# Tuning a minibinder for a Fic family protein

The target is a Fic family protein from Bacteroidota, possibly just one domain of it. The binding site is largely helical and hydrophobic, with charged residues and loops alongside.

Target sequence: MFPAARFLQVSMIEFENEILNNLLDKYEKFDSVFLTDIARVHAELLYIHPFREGNGRTARLLLNLMLRKNGWEILDFTKMNEELFEKYIFAVQSASMKNYQPMIEVIELLL

Starting 78-residue minibinder: MKLTAAEFKMAIFKVLKKLGILAVLTEDGSLWILKDEDTLIELTPDGDDLEVNEYKKGETMPEERFEAIKKKIKEANQ

Predicted structure:
């Protein structure tokens, strides 16, 4: 989808319009709505992959800021083993098809 | 082909504003985020990389510099 600079720019516009602008100001509970929204932000930023290095740290930073803003503890990425890492890679690639369920599952396992 | 650093930083800045997290884009190209009263995070481009640095007031950043950046952040978010 986005190896060309023009496609990356379109991807970021879509990310802003379809995901970021639709985030709630406050999530009252840690449910499927919240899980879906944080998974979409996290997976799409990683999929867009705008830099050679720093994408992972930036995406994790943003995810943890969303968690803290809504009163939840941050995720512990040190729980990532080889099996979970393979699921995580698959989850990032699944964002190309707007399928965020794999990322929701990864996030649930890191809780 | 790469998204420009400006476009990416602006998108992140908009997310932070939506979340009520104080931040400022400085003219040197950094995005500064006030994580909490004692912690700043800096996102800065370095060639094709995005550096993410965390600074603690009075530990990894002198208090005077920390407070100056915090002031810029607060002014930008008035």
């Amino acid at each position: 989808m986005f190896p060309a600079a023009r496609f990356l720019q379109v991807s970021m516009i879509e990310f802003e319009n379809e995901i970021l602008n639709n985030l709630l100001d406050k999530y009252e509970k840690f449910d499927s709505v919240f899980l879906t929204d944080i998974a979409r932000v996290h997976a799409e930023l990683l999929y867009i992959h705008p830099f050679r290095e720093g994408n992972g740290r930036t995406a994790r930073l943003l995810l943890n800021l969303m968690l803290r803003k809504n009163g939840w503890e941050i995720l512990d990425f040190t729980k990532m083993n080889e099996e979970l890492f393979e699921k995580y890679i698959f989850a990032v690639q699944s964002a190309s098809m707007k399928n965020y369920q794999p990322m929701i599952e990864v996030i649930e396992l890191l809780l | 082909m790469k998204l420009t650093a400006a476009e990416f930083k602006m998108a992140i800045f908009k997310v932070l504003k939506k979340l009520g997290i104080l931040a400022v884009l400085t003219e040197d190209g950094s995005l500064w985020i006030l994580k909490d009263e004692d912690t700043l995070i800096e996102l800065t481009p370095d060639g094709d990389d995005l550096e993410v640095n965390e600074y603690k007031k009075g530990e990894t950043m002198p208090e005077e510099r920390f407070e100056a950046i915090k002031k810029k952040i607060k002014e930008a978010n008035q």

The binder meets the site with its first helix and several strands. Structures and binding outcomes alike are in silico predictions, not measurements. Each variant is built from the best design so far and compared with it, and only predicted improvements carry forward.

## F8L

The F8L variant is predicted to be the weaker binder. Phe8, on the binder's first helix, rests against the target's Met12, Leu45, Pro50, Phe51 and Thr58. With leucine, no reliable pose emerges, suggesting that this broad patch needs a larger side chain.

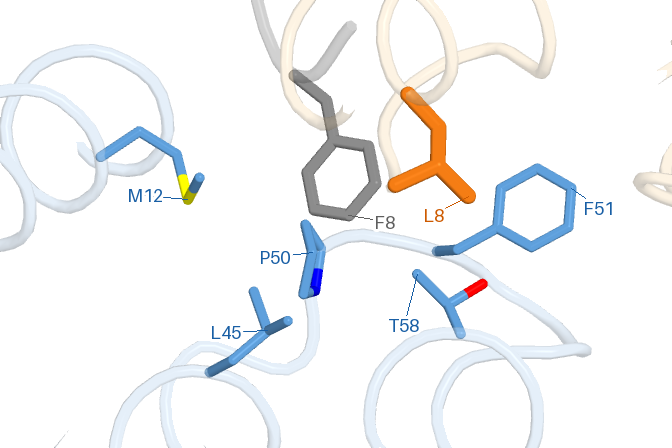
F8L near target Met12, Leu45, Pro50, Phe51 and Thr58, with the old side chain gray, the new one orange and target residues blue. Only one of the repeated predictions is pictured each time, with dashes for its possible hydrogen bonds; the text follows the consensus of the predictions, so the two can differ.

## A5V

Predicted affinity for A5V is essentially unaltered. Ala5, on the same helix, only grazes the target's Phe51. Valine packs against that ring, but the extra contact apparently adds little.

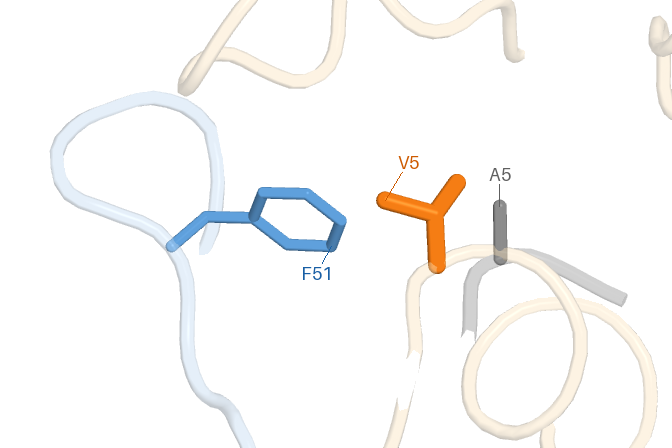
A5V beside target Phe51.

## N53E

N53E yields a binder that models about as well as the best design so far. Neither side chain at this fourth-strand position makes lasting contact with the target. Binder Val52 stops packing against target Arg57, at no evident cost.

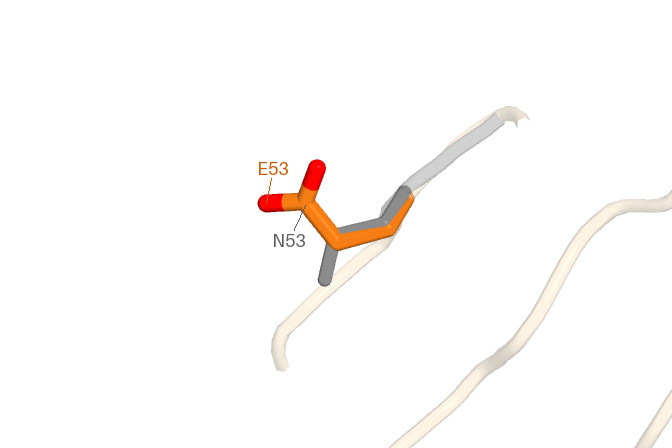
N53E, with no target residue close enough to draw.

## K14R and L19P

I'd call K14R with L19P a heavy loser for predicted binding. On the binder's helix, Lys14 forms a salt bridge with target Glu16, while Leu19 touches target Met66 and hydrogen-bonds through its backbone to target Lys69. The variant has no dependable pose. Arginine keeps the charge, so helix-breaking proline is the likelier culprit, though neither swap is tested alone.

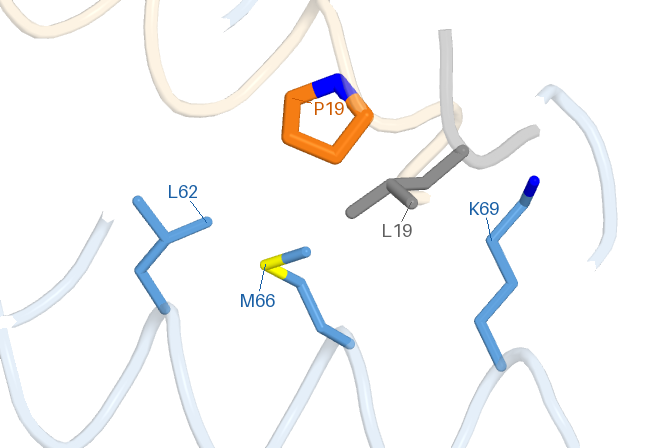
L19P near target Leu62, Met66 and Lys69.

## I41W

The I41W swap compromises predicted affinity. Ile41, on the binder's third strand, sits against target Leu61. With tryptophan the complex cannot be modelled confidently, perhaps because the bulky ring does not fit.

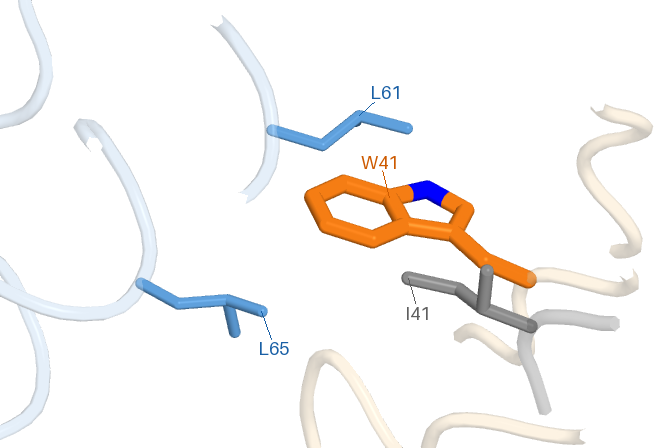
I41W near target Leu61 and Leu65.

## K35I

The K35I variant is predicted to bind neither more strongly nor more weakly. Lys35, on the binder's second strand, lies against target Arg68, positive charge beside positive charge. Isoleucine removes that pairing and touches target Leu65, but binder Val15 loses target Leu62. The changes may cancel.

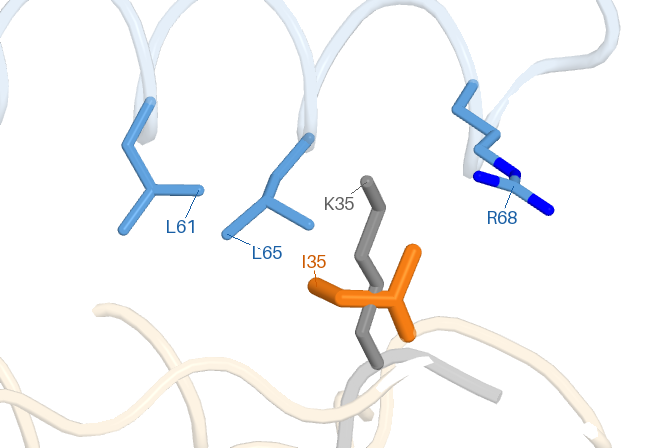
K35I with target Leu61, Leu65 and Arg68.

## M1L

For M1L, computed affinity stays about level. The binder's terminal Met1 touches target Ala4, while leucine finds no steady partner, so that contact seems dispensable.

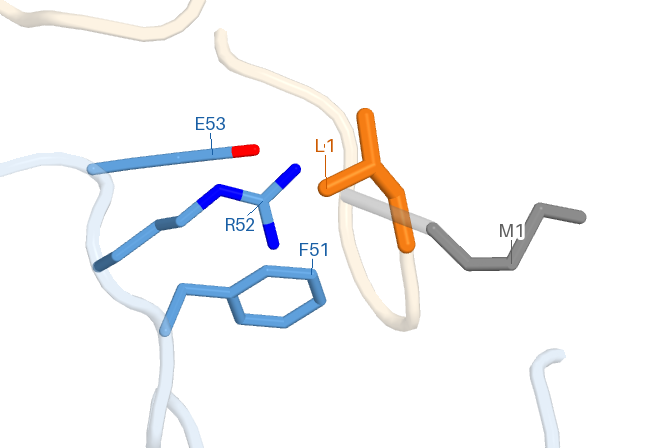
M1L with target Phe51, Arg52 and Glu53, the old binder laid onto the new pose.

## F8V and I41W

Together, F8V and I41W yield a looser predicted binder. Valine shrinks the side chain facing target Leu45 and Phe51, tryptophan enlarges the one facing target Leu61, and no trustworthy pose results. I41W already fares worse alone, so valine's share is unknown.

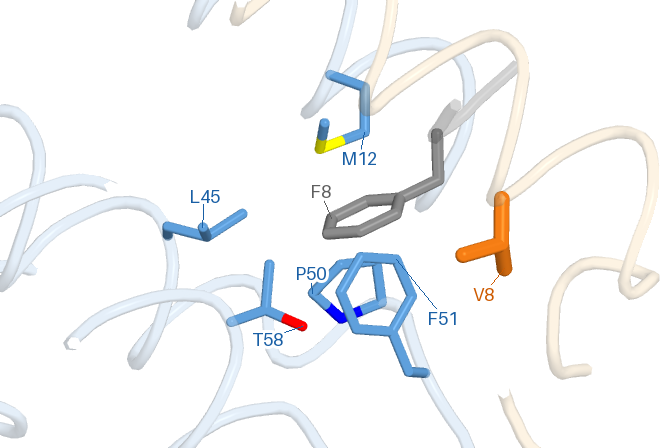
F8V near target Met12, Leu45, Pro50, Phe51 and Thr58.

## D49H

I'd call D49H a loser for modelled binding. Asp49, on the binder's fourth strand, forms a salt bridge with target Arg52 and a hydrogen bond to the backbone of target Glu53. Histidine lacks the negative charge, which may be why the pose becomes uncertain.

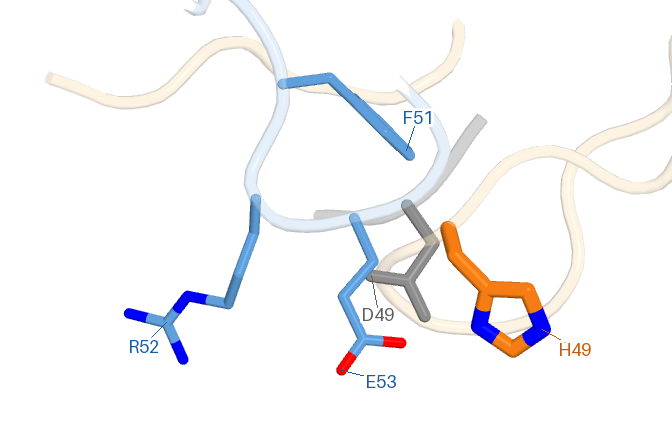
D49H near target Phe51, Arg52 and Glu53.

## E59K

The E59K swap spares predicted affinity. This binder loop position has no sustained target contact with either residue, which probably explains why reversing its charge matters so little.

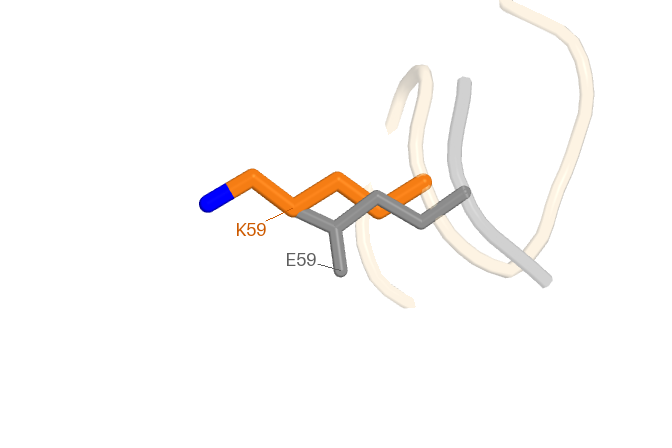
E59K, with no target residue within drawing range.

## K2V

The K2V variant comes out about as strong in the prediction. Near the binder's terminus, Lys2 brushes target Ala5, Leu8 and Pro50, and valine brushes only the last two. Binder Lys18 picks up target Leu24, with no clear benefit.

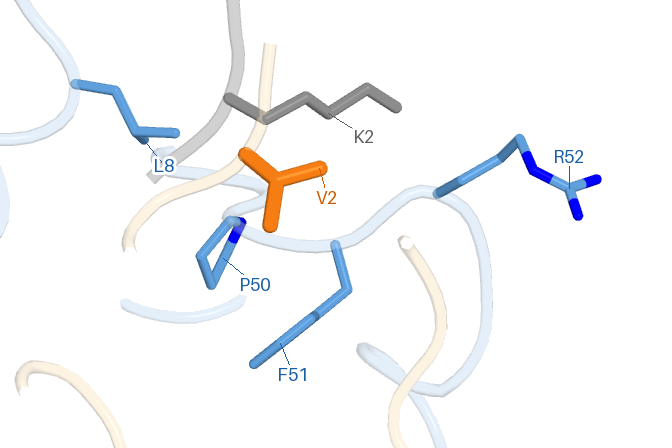
K2V with target Leu8, Pro50, Phe51 and Arg52.

## V52P

Predicted affinity for V52P is greatly improved, making this the best design so far. Val52, on the binder's fourth strand, packs against target Arg57 and hydrogen-bonds to it through the backbone. Proline gives up both and only skims target Leu61.

Elsewhere, binder Phe8 trades target Leu45 and Pro50 for His49, while binder Leu16 and Lys18 gain target Leu62 and Leu20, respectively. Binder Asp48 loses its backbone bond to target Arg52. The local contacts don't explain the gain, but proline's rigid backbone may favor a better overall fit.

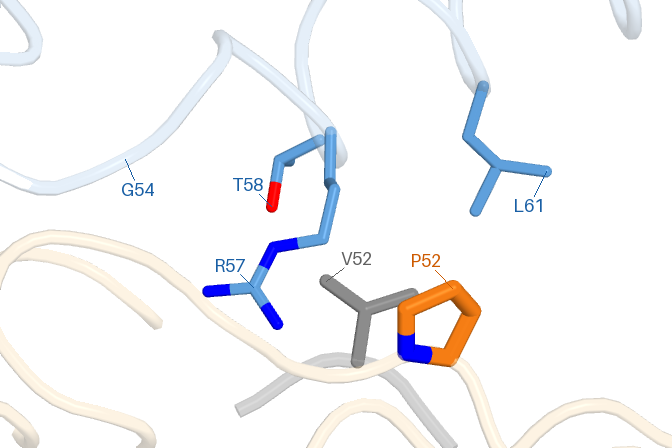
V52P with target Gly54, Arg57, Thr58 and Leu61.

## L50Q

L50Q yields a much looser binder in the model. Leu50, on the same strand, makes a backbone hydrogen bond to target Thr58, whereas glutamine just grazes target Arg57. Despite some new contacts elsewhere, binder Asp46 loses its salt bridge to Arg57 and binder Asp48 its backbone bond to target His49. Leucine's hydrophobic side chain may hold this strand in place.

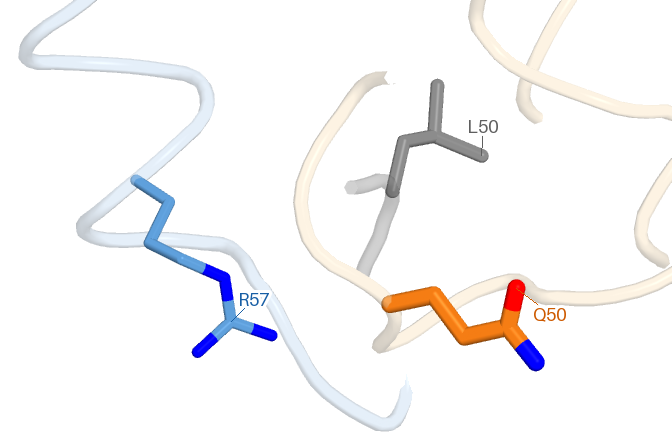
L50Q beside target Arg57, the old binder laid onto the new pose.

## V15T and L19F

I'd call V15T with L19F a winner for predicted binding, and both swaps carry forward. On the binder's helix, Thr15 keeps valine's contacts with target Leu20 and Leu62 but drops Phe15. Where Leu19 reaches only target Met66, Phe19 also reaches Leu23, Phe34 and Ile38.

The pose shifts too: binder Leu3 gains packing and a backbone bond with target Ile48, and binder Phe8 regains target Leu45. An aromatic ring filling a hydrophobic pocket is a plausible explanation, but the two swaps' contributions cannot be separated.

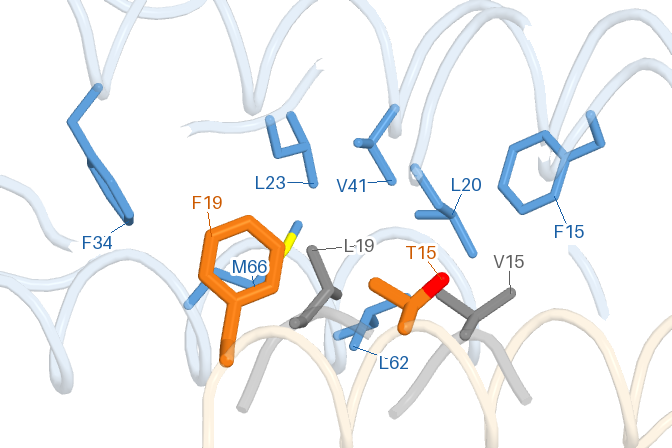
L19F and V15T among target Phe15, Leu20, Leu23, Phe34, Val41, Leu62 and Met66.

## L43Q

The L43Q swap severely compromises computed affinity. Leu43, on the binder's third strand, leans on target Thr58, and with glutamine no convincing pose is found. Burying a polar amide here is probably costly.

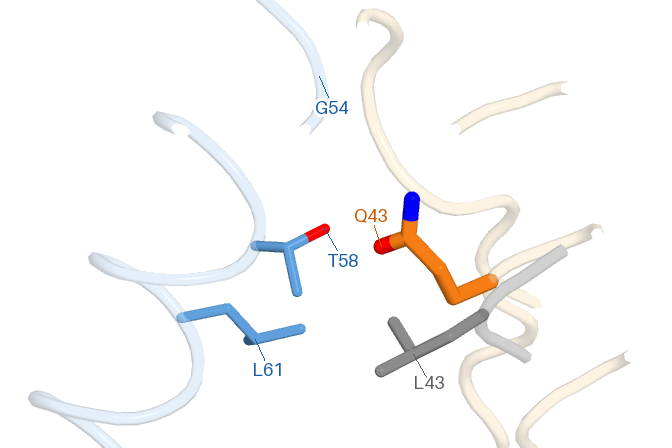
L43Q near target Gly54, Thr58 and Leu61, the variant laid onto the earlier design's pose.

## I12V

The I12V variant is predicted to be the stronger binder and becomes the best design so far. Both residues pack from the binder's helix against target Thr58 and Leu62, so the contacts leave the gain unexplained. Having one less carbon may ease a tight fit.

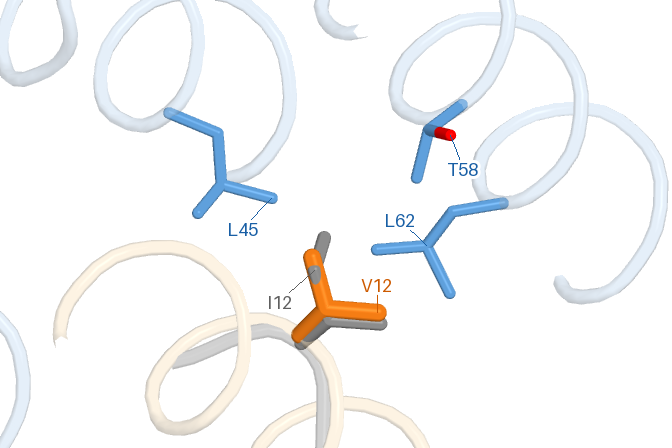
I12V with target Leu45, Thr58 and Leu62.

## F8W

Predicted affinity for F8W is about unchanged, so Phe8 stays. Tryptophan keeps phenylalanine's contacts with target Leu45, His49 and Thr58, and adds Phe51 and Ala59. Among other gains and losses, binder Leu3 gives up its backbone bond to target Ile48. The larger ring seems to fit, with no net advantage.

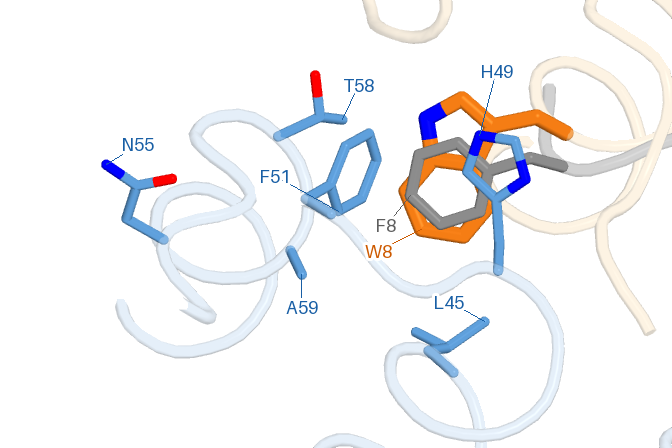
F8W among target Leu45, His49, Phe51, Asn55, Thr58 and Ala59.

## F8T and F19L

F8T with F19L yields a far looser predicted binder. Binder Thr8 hydrogen-bonds to target His49 and touches Phe51, but loses the ring's packing against Leu45 and Thr58. Binder Leu19 keeps target Met66 while losing Leu23, Phe34 and Ile38. Removing both rings probably leaves hydrophobic surface poorly covered, though the loss cannot be assigned to either swap.

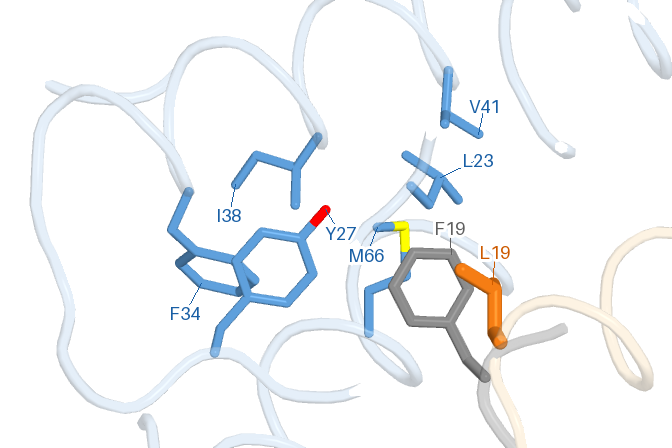
F19L with target Leu23, Tyr27, Phe34, Ile38, Val41 and Met66.

## The resulting design

The best design overall carries I12V, V15T, L19F and V52P. It is predicted to bind far better than the start, with a confidently modelled interface.

Final sequence: MKLTAAEFKMAVFKTLKKFGILAVLTEDGSLWILKDEDTLIELTPDGDDLEPNEYKKGETMPEERFEAIKKKIKEANQ

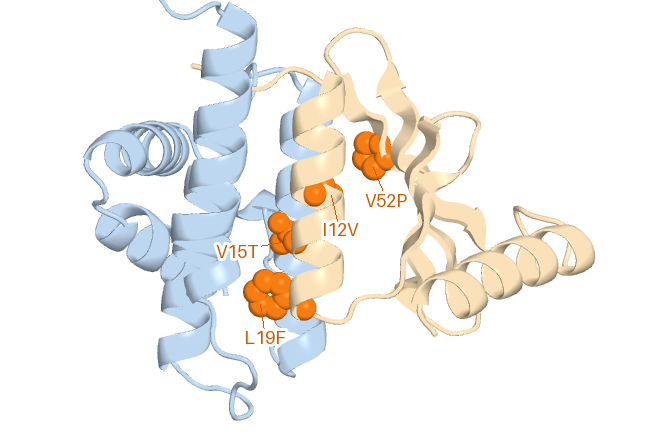
The final complex, with the target pale blue, the binder pale orange and the changed side chains as orange spheres.

## What this target wants from a binder

The predictions favor a helix with large aromatic side chains at two places. Binder position 8 takes phenylalanine or tryptophan against target Leu45, His49 and Thr58. Phe19 covers target Leu23, Phe34, Ile38 and Met66, although its gain is seen only alongside Thr15. Between them, the compact Val12 and Thr15 both meet target Leu62.

On the binder's strands, the predictions favor proline at 52, leucine at 43 and 50 near target Thr58, and isoleucine at 41 against target Leu61. Aspartate beats histidine at 49, at least in the starting pose. In the final model, binder Lys14, Asp36 and Glu51 also form salt bridges with target Glu16, Arg68 and Arg57, respectively, though their value is not isolated.

The swaps tried at binder positions 1, 2, 5, 35, 53 and 59 make little predicted difference. The predictions argue against a smaller side chain at 8, tryptophan at 41, glutamine at 43 or 50 and, more tentatively, proline at 19.